# Design review: a minibinder against a HicB family antitoxin

## The starting design

The starting design was an 88-residue helical minibinder that laid helices 3 and 4 against a HicB family antitoxin from a type II toxin-antitoxin system of Flavobacteriales. All structures were modelled, and effects on binding were predicted by scoring those models, not measured.

Target sequence: MKKIKVTVRKENGVFWGNTENIEGIVVAEGKNLEELKKNMQEAFAFHLEECEKDKDWDFVNRYKKGVDFVYEIALDGISQQLPELNMSELARRISISPVMMRKYASGKSKASEKRLLEIQNGIRTIGNELSQITLL

Starting binder sequence: MSIPERVAQIVRENVAKGPEKTGEKLEEFGMENVTDIEELSRALLVAYVVAREELEAAGGSEGELRAFLMALRKGFFKVYKKIKAAQQ

Folding the sequences together gives this model.
Amino acid sequence: MKKIKVTVRKENGVFWGNTENIEGIVVAEGKNLEELKKNMQEAFAFHLEECEKDKDWDFVNRYKKGVDFVYEIALDGISQQLPELNMSELARRISISPVMMRKYASGKSKASEKRLLEIQNGIRTIGNELSQITLL
Amino acid sequence: MSIPERVAQIVRENVAKGPEKTGEKLEEFGMENVTDIEELSRALLVAYVVAREELEAAGGSEGELRAFLMALRKGFFKVYKKIKAAQQ
Repeated sequence: MKKIKVTVRKENGVFWGNTENIEGIVVAEGKNLEELKKNMQEAFAFHLEECEKDKDWDFVNRYKKGVDFVYEIALDGISQQLPELNMSELARRISISPVMMRKYASGKSKASEKRLLEIQNGIRTIGNELSQITLL
Repeated sequence: MSIPERVAQIVRENVAKGPEKTGEKLEEFGMENVTDIEELSRALLVAYVVAREELEAAGGSEGELRAFLMALRKGFFKVYKKIKAAQQ
């Protein structure tokens, strides 16, 4: 199976995905990652049909046996939403390289689903600790 | 007006006319104004966001939204091909 890289962003409560390494641009959205994945499969199937109508047989033959979508999540939006969060210290807390975390936060690298879950869990842990702070 | 703002305006002006007309207007706009793949990708995402908002506000179905996404993708694929040809 051929692999298609999909960059995923979350904006305004919606997951957005676009393909990175194919001829053409396929975009989909979903209320959650599962729905995005389903919609991406449908959007790509439509793209493939249009390529067939255009007689782009190299593209059609390349992908007709199936596609393995590899989803990579862009985190650059989180830096804009939470500028007070020190991304390097977050990285250290969850045992991720601070260099890699800065690359995720700047958009220079995309996170896998597994890496995103690790980051989310770290953020939630910090949020819980913050909510328990007592100054008086 | 920025490209995202103009894309949003085109969708709002044409969504009631249906997916084919909206796709045609966005194809026309993209052919005249969009010269970069990242710009085209963002334009597509903006068109999706605005179309969903307009159709949900009007009580539109998932089937209507899917028809819009198909028409938008079809038109922007032609713009994509133009951009790639110019880069060669």

On binder helix 3, Leu40, Ser41, Leu44, Leu45, Tyr48 and Val49 covered a hydrophobic patch formed by target Trp16, Ile25 and Val27, while binder Arg52 paired with target Glu29.

On helix 4, Met70 and Arg73 rested on target Phe46, Phe77 reached target Gly24, His47 and Cys51, and Tyr80 lay along the target loop around Gly24. Binder Arg66 and Lys81 formed salt bridges with target Glu42 and Asp54, respectively.

Every change below was in the binder, and each variant was built on and compared with the current lead.

## The Gly24 loop and the Phe46 helix of the target

The first variant combined p.Leu44Ser, p.Leu65Phe and p.Tyr80Ser, and came out level with the start in the prediction. Both serines gave up packing, although Ser80 kept the hydrogen bond to the backbone of target Gly24. Phe65 gained contact with target Trp16 and Glu29, possibly offsetting those losses. The start remained the current lead.

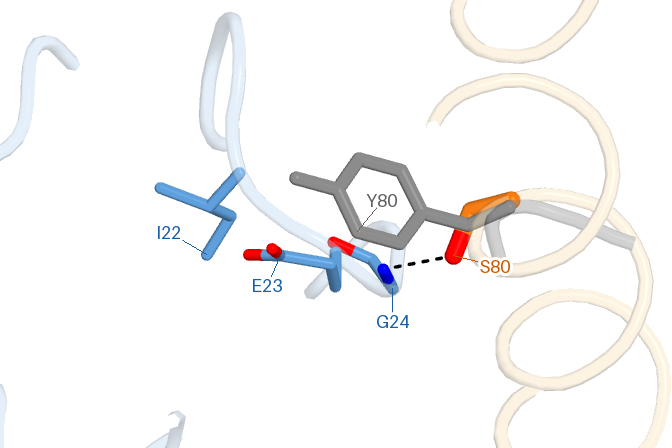
The p.Tyr80Ser change beside target Ile22, Glu23 and Gly24, with the old binder overlaid on the new pose (old side chain gray, new orange, target residues blue). In every panel, a dashed line is a polar contact in that particular model; the discussion ignores those that don't recur across predictions.

The single change p.Arg73His was far superior by the score. Histidine kept arginine's contact with target Phe46 and added both packing and a hydrogen bond to target His47. A compact ring with polar nitrogens plausibly suited this aromatic, partly polar site, though the binder also shifted, bringing its Arg66 and Leu69 onto target Phe46. His73 was carried forward.

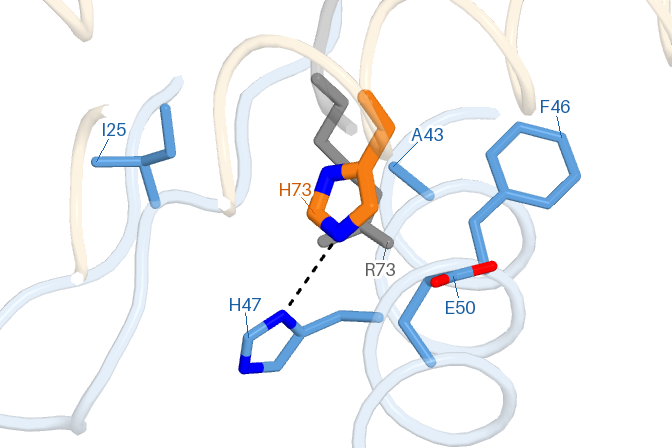
The p.Arg73His change among target Ala43, Phe46 and His47.

Together, p.Leu44Ile, p.Leu69Arg and p.Met70Tyr were predicted to stabilize the complex. Ile44 and Tyr70 kept their predecessors' partners. Position 69 left target Phe46 to form a salt bridge with target Glu29 and lie against target Asn39. Charge pairing on this acidic surface was a reasonable explanation, but the pose moved and the arginine was not tested alone. All three changes entered the current lead.

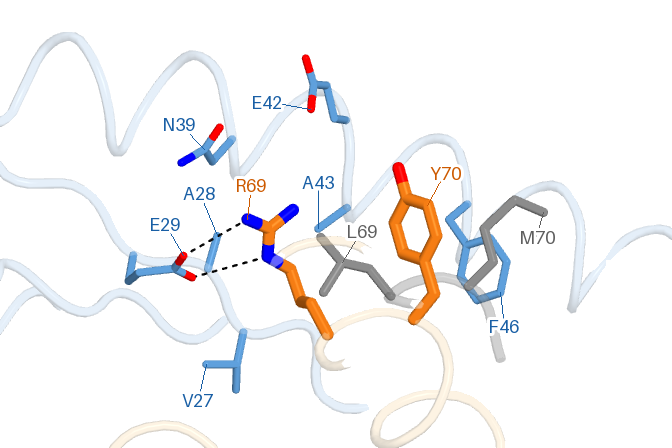
The p.Leu69Arg and p.Met70Tyr changes with target Glu29, Asn39 and Phe46.

A variant with p.Arg52Leu, p.Tyr70Ile and p.His73Leu came out far behind in the prediction. All three new side chains still touched the target, but Leu52 lost the salt bridge to target Glu29, and Leu73 lost the hydrogen bond to target His47. Nonpolar contact apparently did not replace these polar interactions.

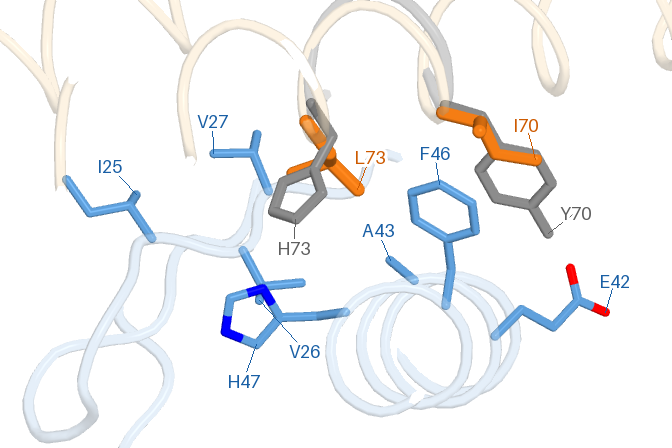
The p.His73Leu and p.Tyr70Ile changes near target Val26, Ala43, Phe46 and His47.

With p.Ile37Tyr, p.Arg52Lys and p.Phe77Asn, the design was expected to be a weaker binder. Tyr37 stayed peripheral, and Lys52 kept the positive charge but not the salt bridge to target Glu29. Asn77 traded ring packing against target Gly24, His47 and Cys51 for a hydrogen bond to the backbone of target Ile25. Either loss could have been responsible.

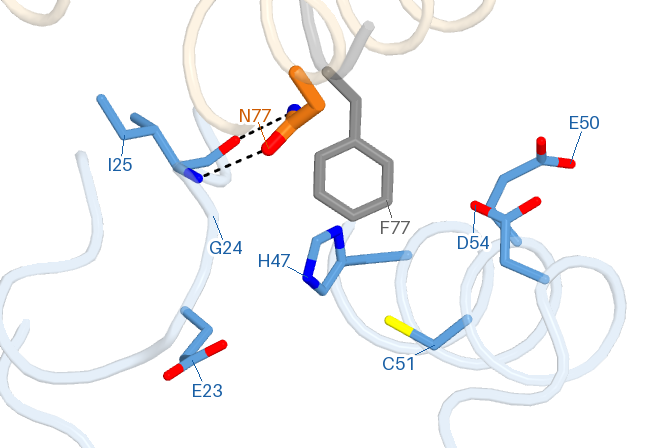
The p.Phe77Asn change amid target Gly24, Ile25, His47 and Cys51.

The reversal p.His73Arg was inferior by the score. Arginine lay against target Ala43 and Phe46 without bonding to target His47, and the altered pose drew binder Arg52 off target Val14 and Trp16. This supported the idea that histidine's hydrogen bond was useful in this setting, and His73 stayed.

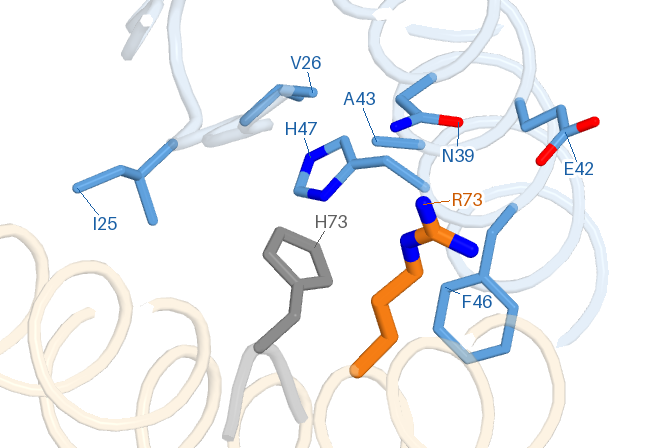
The p.His73Arg change facing target Ala43, Phe46 and His47.

Taken alone, p.Tyr70Ile left the prediction essentially unchanged and was not retained. Either side chain covered target Phe46, so an aromatic ring seemed unnecessary here. The earlier setback involving Ile70 therefore probably arose at position 52, position 73 or both.

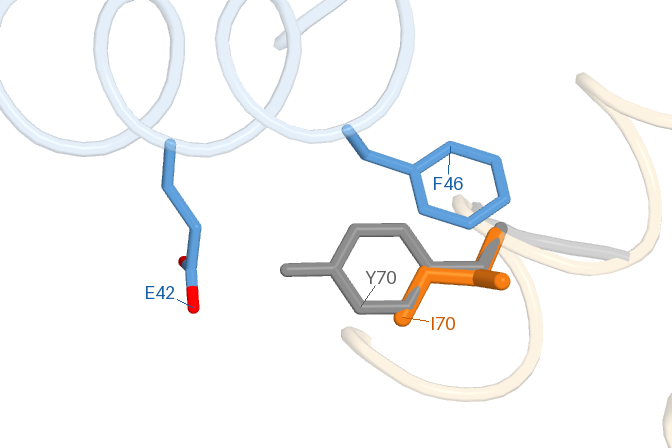
The p.Tyr70Ile change next to target Glu42 and Phe46.

## The acidic edge and the Trp16 strand of the target

The p.Glu62His variant tied with the current lead by the score and was set aside. It removed a negative charge close to target Glu35, but histidine found no lasting partner. The apparent repulsion may have cost little, as is common where water screens surface charges.

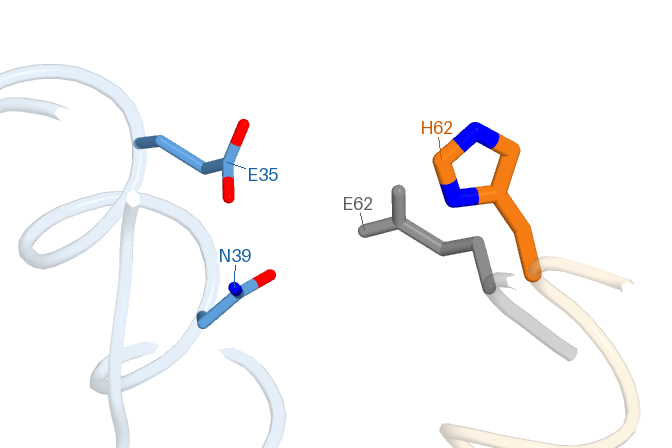
The p.Glu62His change near target Glu35 and Asn39.

Combining p.Leu45Glu, p.Val49Ile and p.Arg52Tyr made no clear difference to predicted binding. Glu45 exchanged contact with target Trp16 for a salt bridge to target Arg9, while Ile49 stayed on the tryptophan. Tyr52 preserved packing against target Val14, Trp16 and Glu29 without the charge pair. The Arg52 salt bridge thus looked replaceable in this combination, but none of the changes was kept.

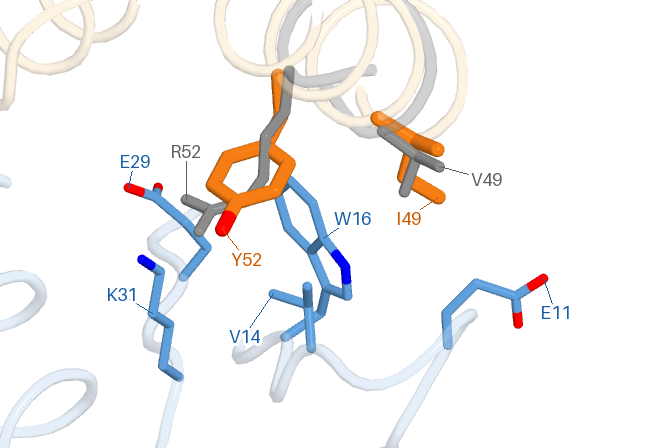
The p.Arg52Tyr and p.Val49Ile changes over target Val14, Trp16 and Glu29.

## The target loop and its flanking surfaces

On its own, p.Tyr80Phe was predicted to destabilize the complex. The ring still lay against target Glu23, Gly24 and Ile25, but without the hydroxyl it lost the hydrogen bonds to the backbone of target Ile22 and Gly24. Loops often leave backbone groups unpaired, and satisfying them appeared to matter here.

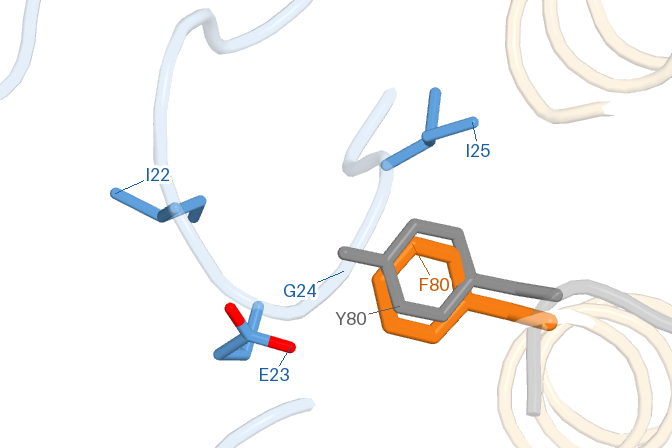
The p.Tyr80Phe change along target Ile22, Glu23, Gly24 and Ile25.

The variant carrying p.Ser41Asn, p.Val49Leu and p.Arg66Pro was far inferior by the score. Asn41 gained hydrogen bonds to the backbone of target Gly24 and Ile25, and Leu49 stayed on target Trp16, but binder Arg52 lost its hold on target Val14 and Glu29. Position 66 had only marginal contact before or after, so any harm from proline more likely came from disturbing helix 4.

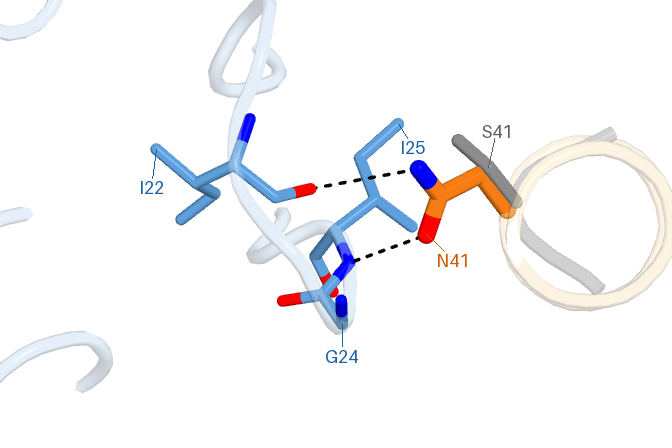
The p.Ser41Asn change by target Ile22, Gly24 and Ile25, with the old binder overlaid on the new pose.

Introducing p.Lys74Met, p.Phe77Ser and p.Lys81Arg gave what was expected to be a much weaker binder. In a shifted pose, all three new side chains merely grazed the target. Position 74 lost its packing against target Phe46 and Glu50, position 77 left target His47 and Cys51, and position 81 lost its salt bridge to target Asp54. A small polar replacement for Phe77 again accompanied a decline, though again in company with other changes.

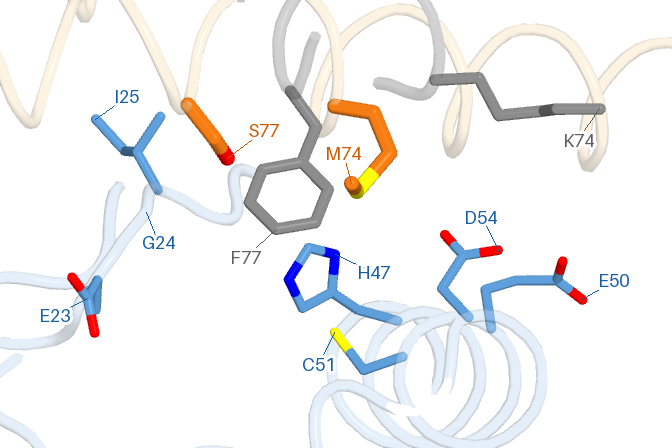
The p.Phe77Ser and p.Lys74Met changes with target Gly24, His47, Glu50 and Cys51.

The prediction was about the same after p.Leu45Met. Methionine kept contact with target Trp16 and reached target Val27, which binder Ile44 stopped touching. Hydrophobic coverage seemed simply to have been redistributed, and Leu45 was retained.

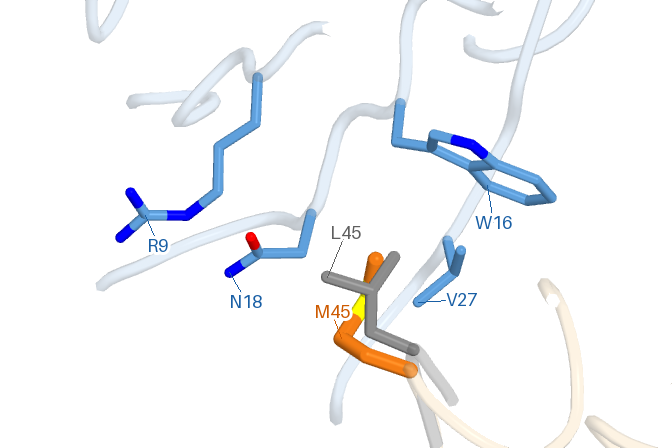
The p.Leu45Met change against target Trp16 and Val27.

The set p.Ser41Met, p.Arg69Met and p.Tyr80Ala was predicted to destabilize the complex severely. Met41 gained packing against target Asn18 and Ile25, but Met69 lost the salt bridge to target Glu29 and settled on nothing else. Ala80 surrendered the backbone hydrogen bonds and nearly all contact with the target loop. Losing anchors at separate sites probably outweighed the gain.

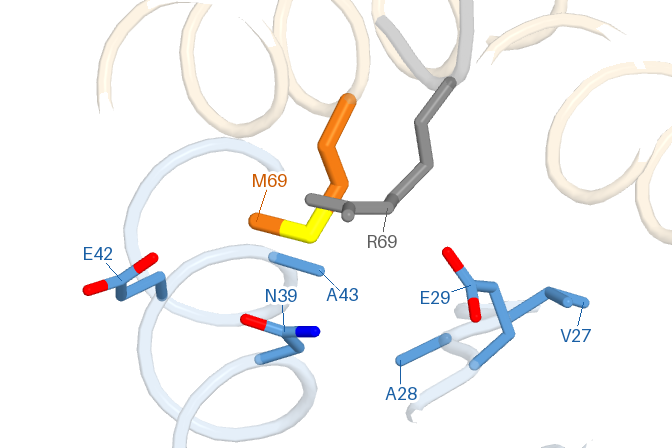
The p.Arg69Met change near target Glu29, Asn39 and Glu42.

## Around target Val27 and Asp56

With p.Ile44Leu, p.Tyr48Leu and p.His73Arg, the variant came out ahead in the prediction. Leu44 kept the same partners, while Leu48 largely withdrew from target Trp16 and Val27. In the new pose, Arg73 gave up target His47 but hydrogen-bonded to the backbone of target Val27, and binder Ser41 bonded to the backbone of target Gly24. Binder Arg69 lost its pairing with target Glu29 and was now paired with target Glu42.

Since Arg73 alone had been unfavorable, its effect appeared to depend on its neighbors. The smaller residue at 48 may have allowed a pose in which arginine could reach the strand. This variant became the current lead.

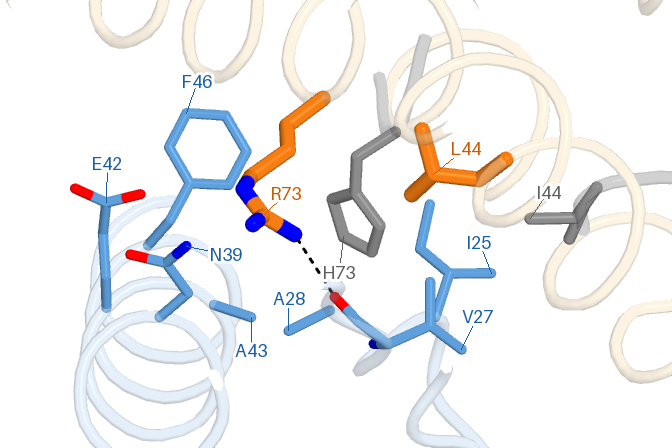
The p.His73Arg and p.Ile44Leu changes with target Ile25, Val27, Ala43 and Phe46.

The combination of p.Val49Asn, p.Tyr80Asn and p.Lys84Tyr fell behind in the prediction. Asn49 replaced packing against target Val14, Trp16 and Glu29 with a hydrogen bond to that glutamate. Asn80 bonded to the backbone of target Ile25 but lost tyrosine's ring contacts and its bonds to target Glu23 and Asp56. Tyr84 traded a salt bridge with target Asp56 for loop packing. The pose shifted, and the new contacts apparently fell short of the old.

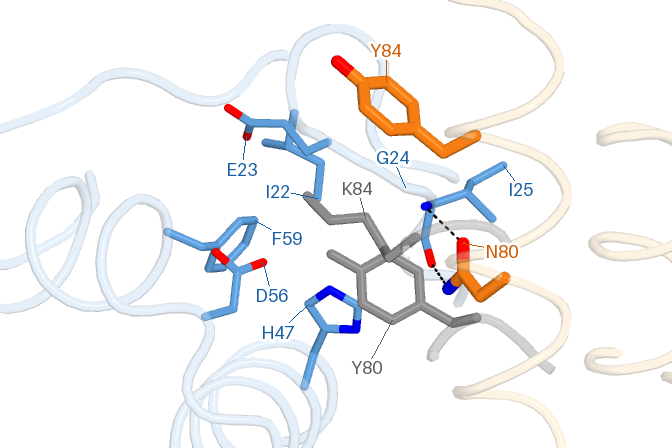
The p.Tyr80Asn and p.Lys84Tyr changes near target Glu23, Gly24, Ile25 and Asp56.

## The whole interface

The best design was the variant made by p.Ile44Leu, p.Tyr48Leu and p.His73Arg. Because positions 44 and 73 had reverted, it differed from the start only by p.Tyr48Leu, p.Leu69Arg and p.Met70Tyr. It was far superior to the start by the score, and its interface was modelled with confidence.

Final binder sequence: MSIPERVAQIVRENVAKGPEKTGEKLEEFGMENVTDIEELSRALLVALVVAREELEAAGGSEGELRAFRYALRKGFFKVYKKIKAAQQ

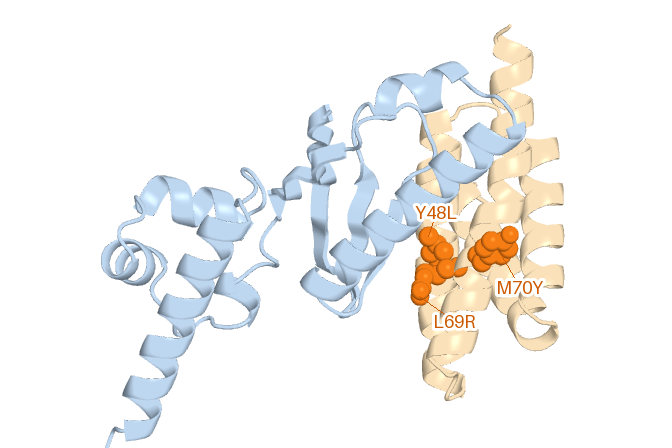
The final complex, with the target pale blue, the binder pale orange and side chains differing from the start as orange spheres.

On binder helix 3, the predictions favored aliphatic residues at 40, 44, 45 and 49 over target Trp16, Ile25 and Val27. On helix 4, they favored phenylalanine at 77 and tyrosine at 80, whose hydroxyl reached the target loop's backbone. Tyrosine and isoleucine served about equally at 70. Position 73 did best with a side chain that both packed and hydrogen-bonded: histidine alongside Tyr48, or arginine alongside Leu44 and Leu48.

Around this core, the preferred design met the target's acidic residues with Arg52, Arg69, Lys81 and Lys84, though none was tested individually. The predictions argued most directly against removing the Tyr80 hydroxyl. On the less certain evidence of combined changes, they also disfavored small polar residues at 77, proline within helix 4, and giving up several polar anchors for hydrophobic contact alone.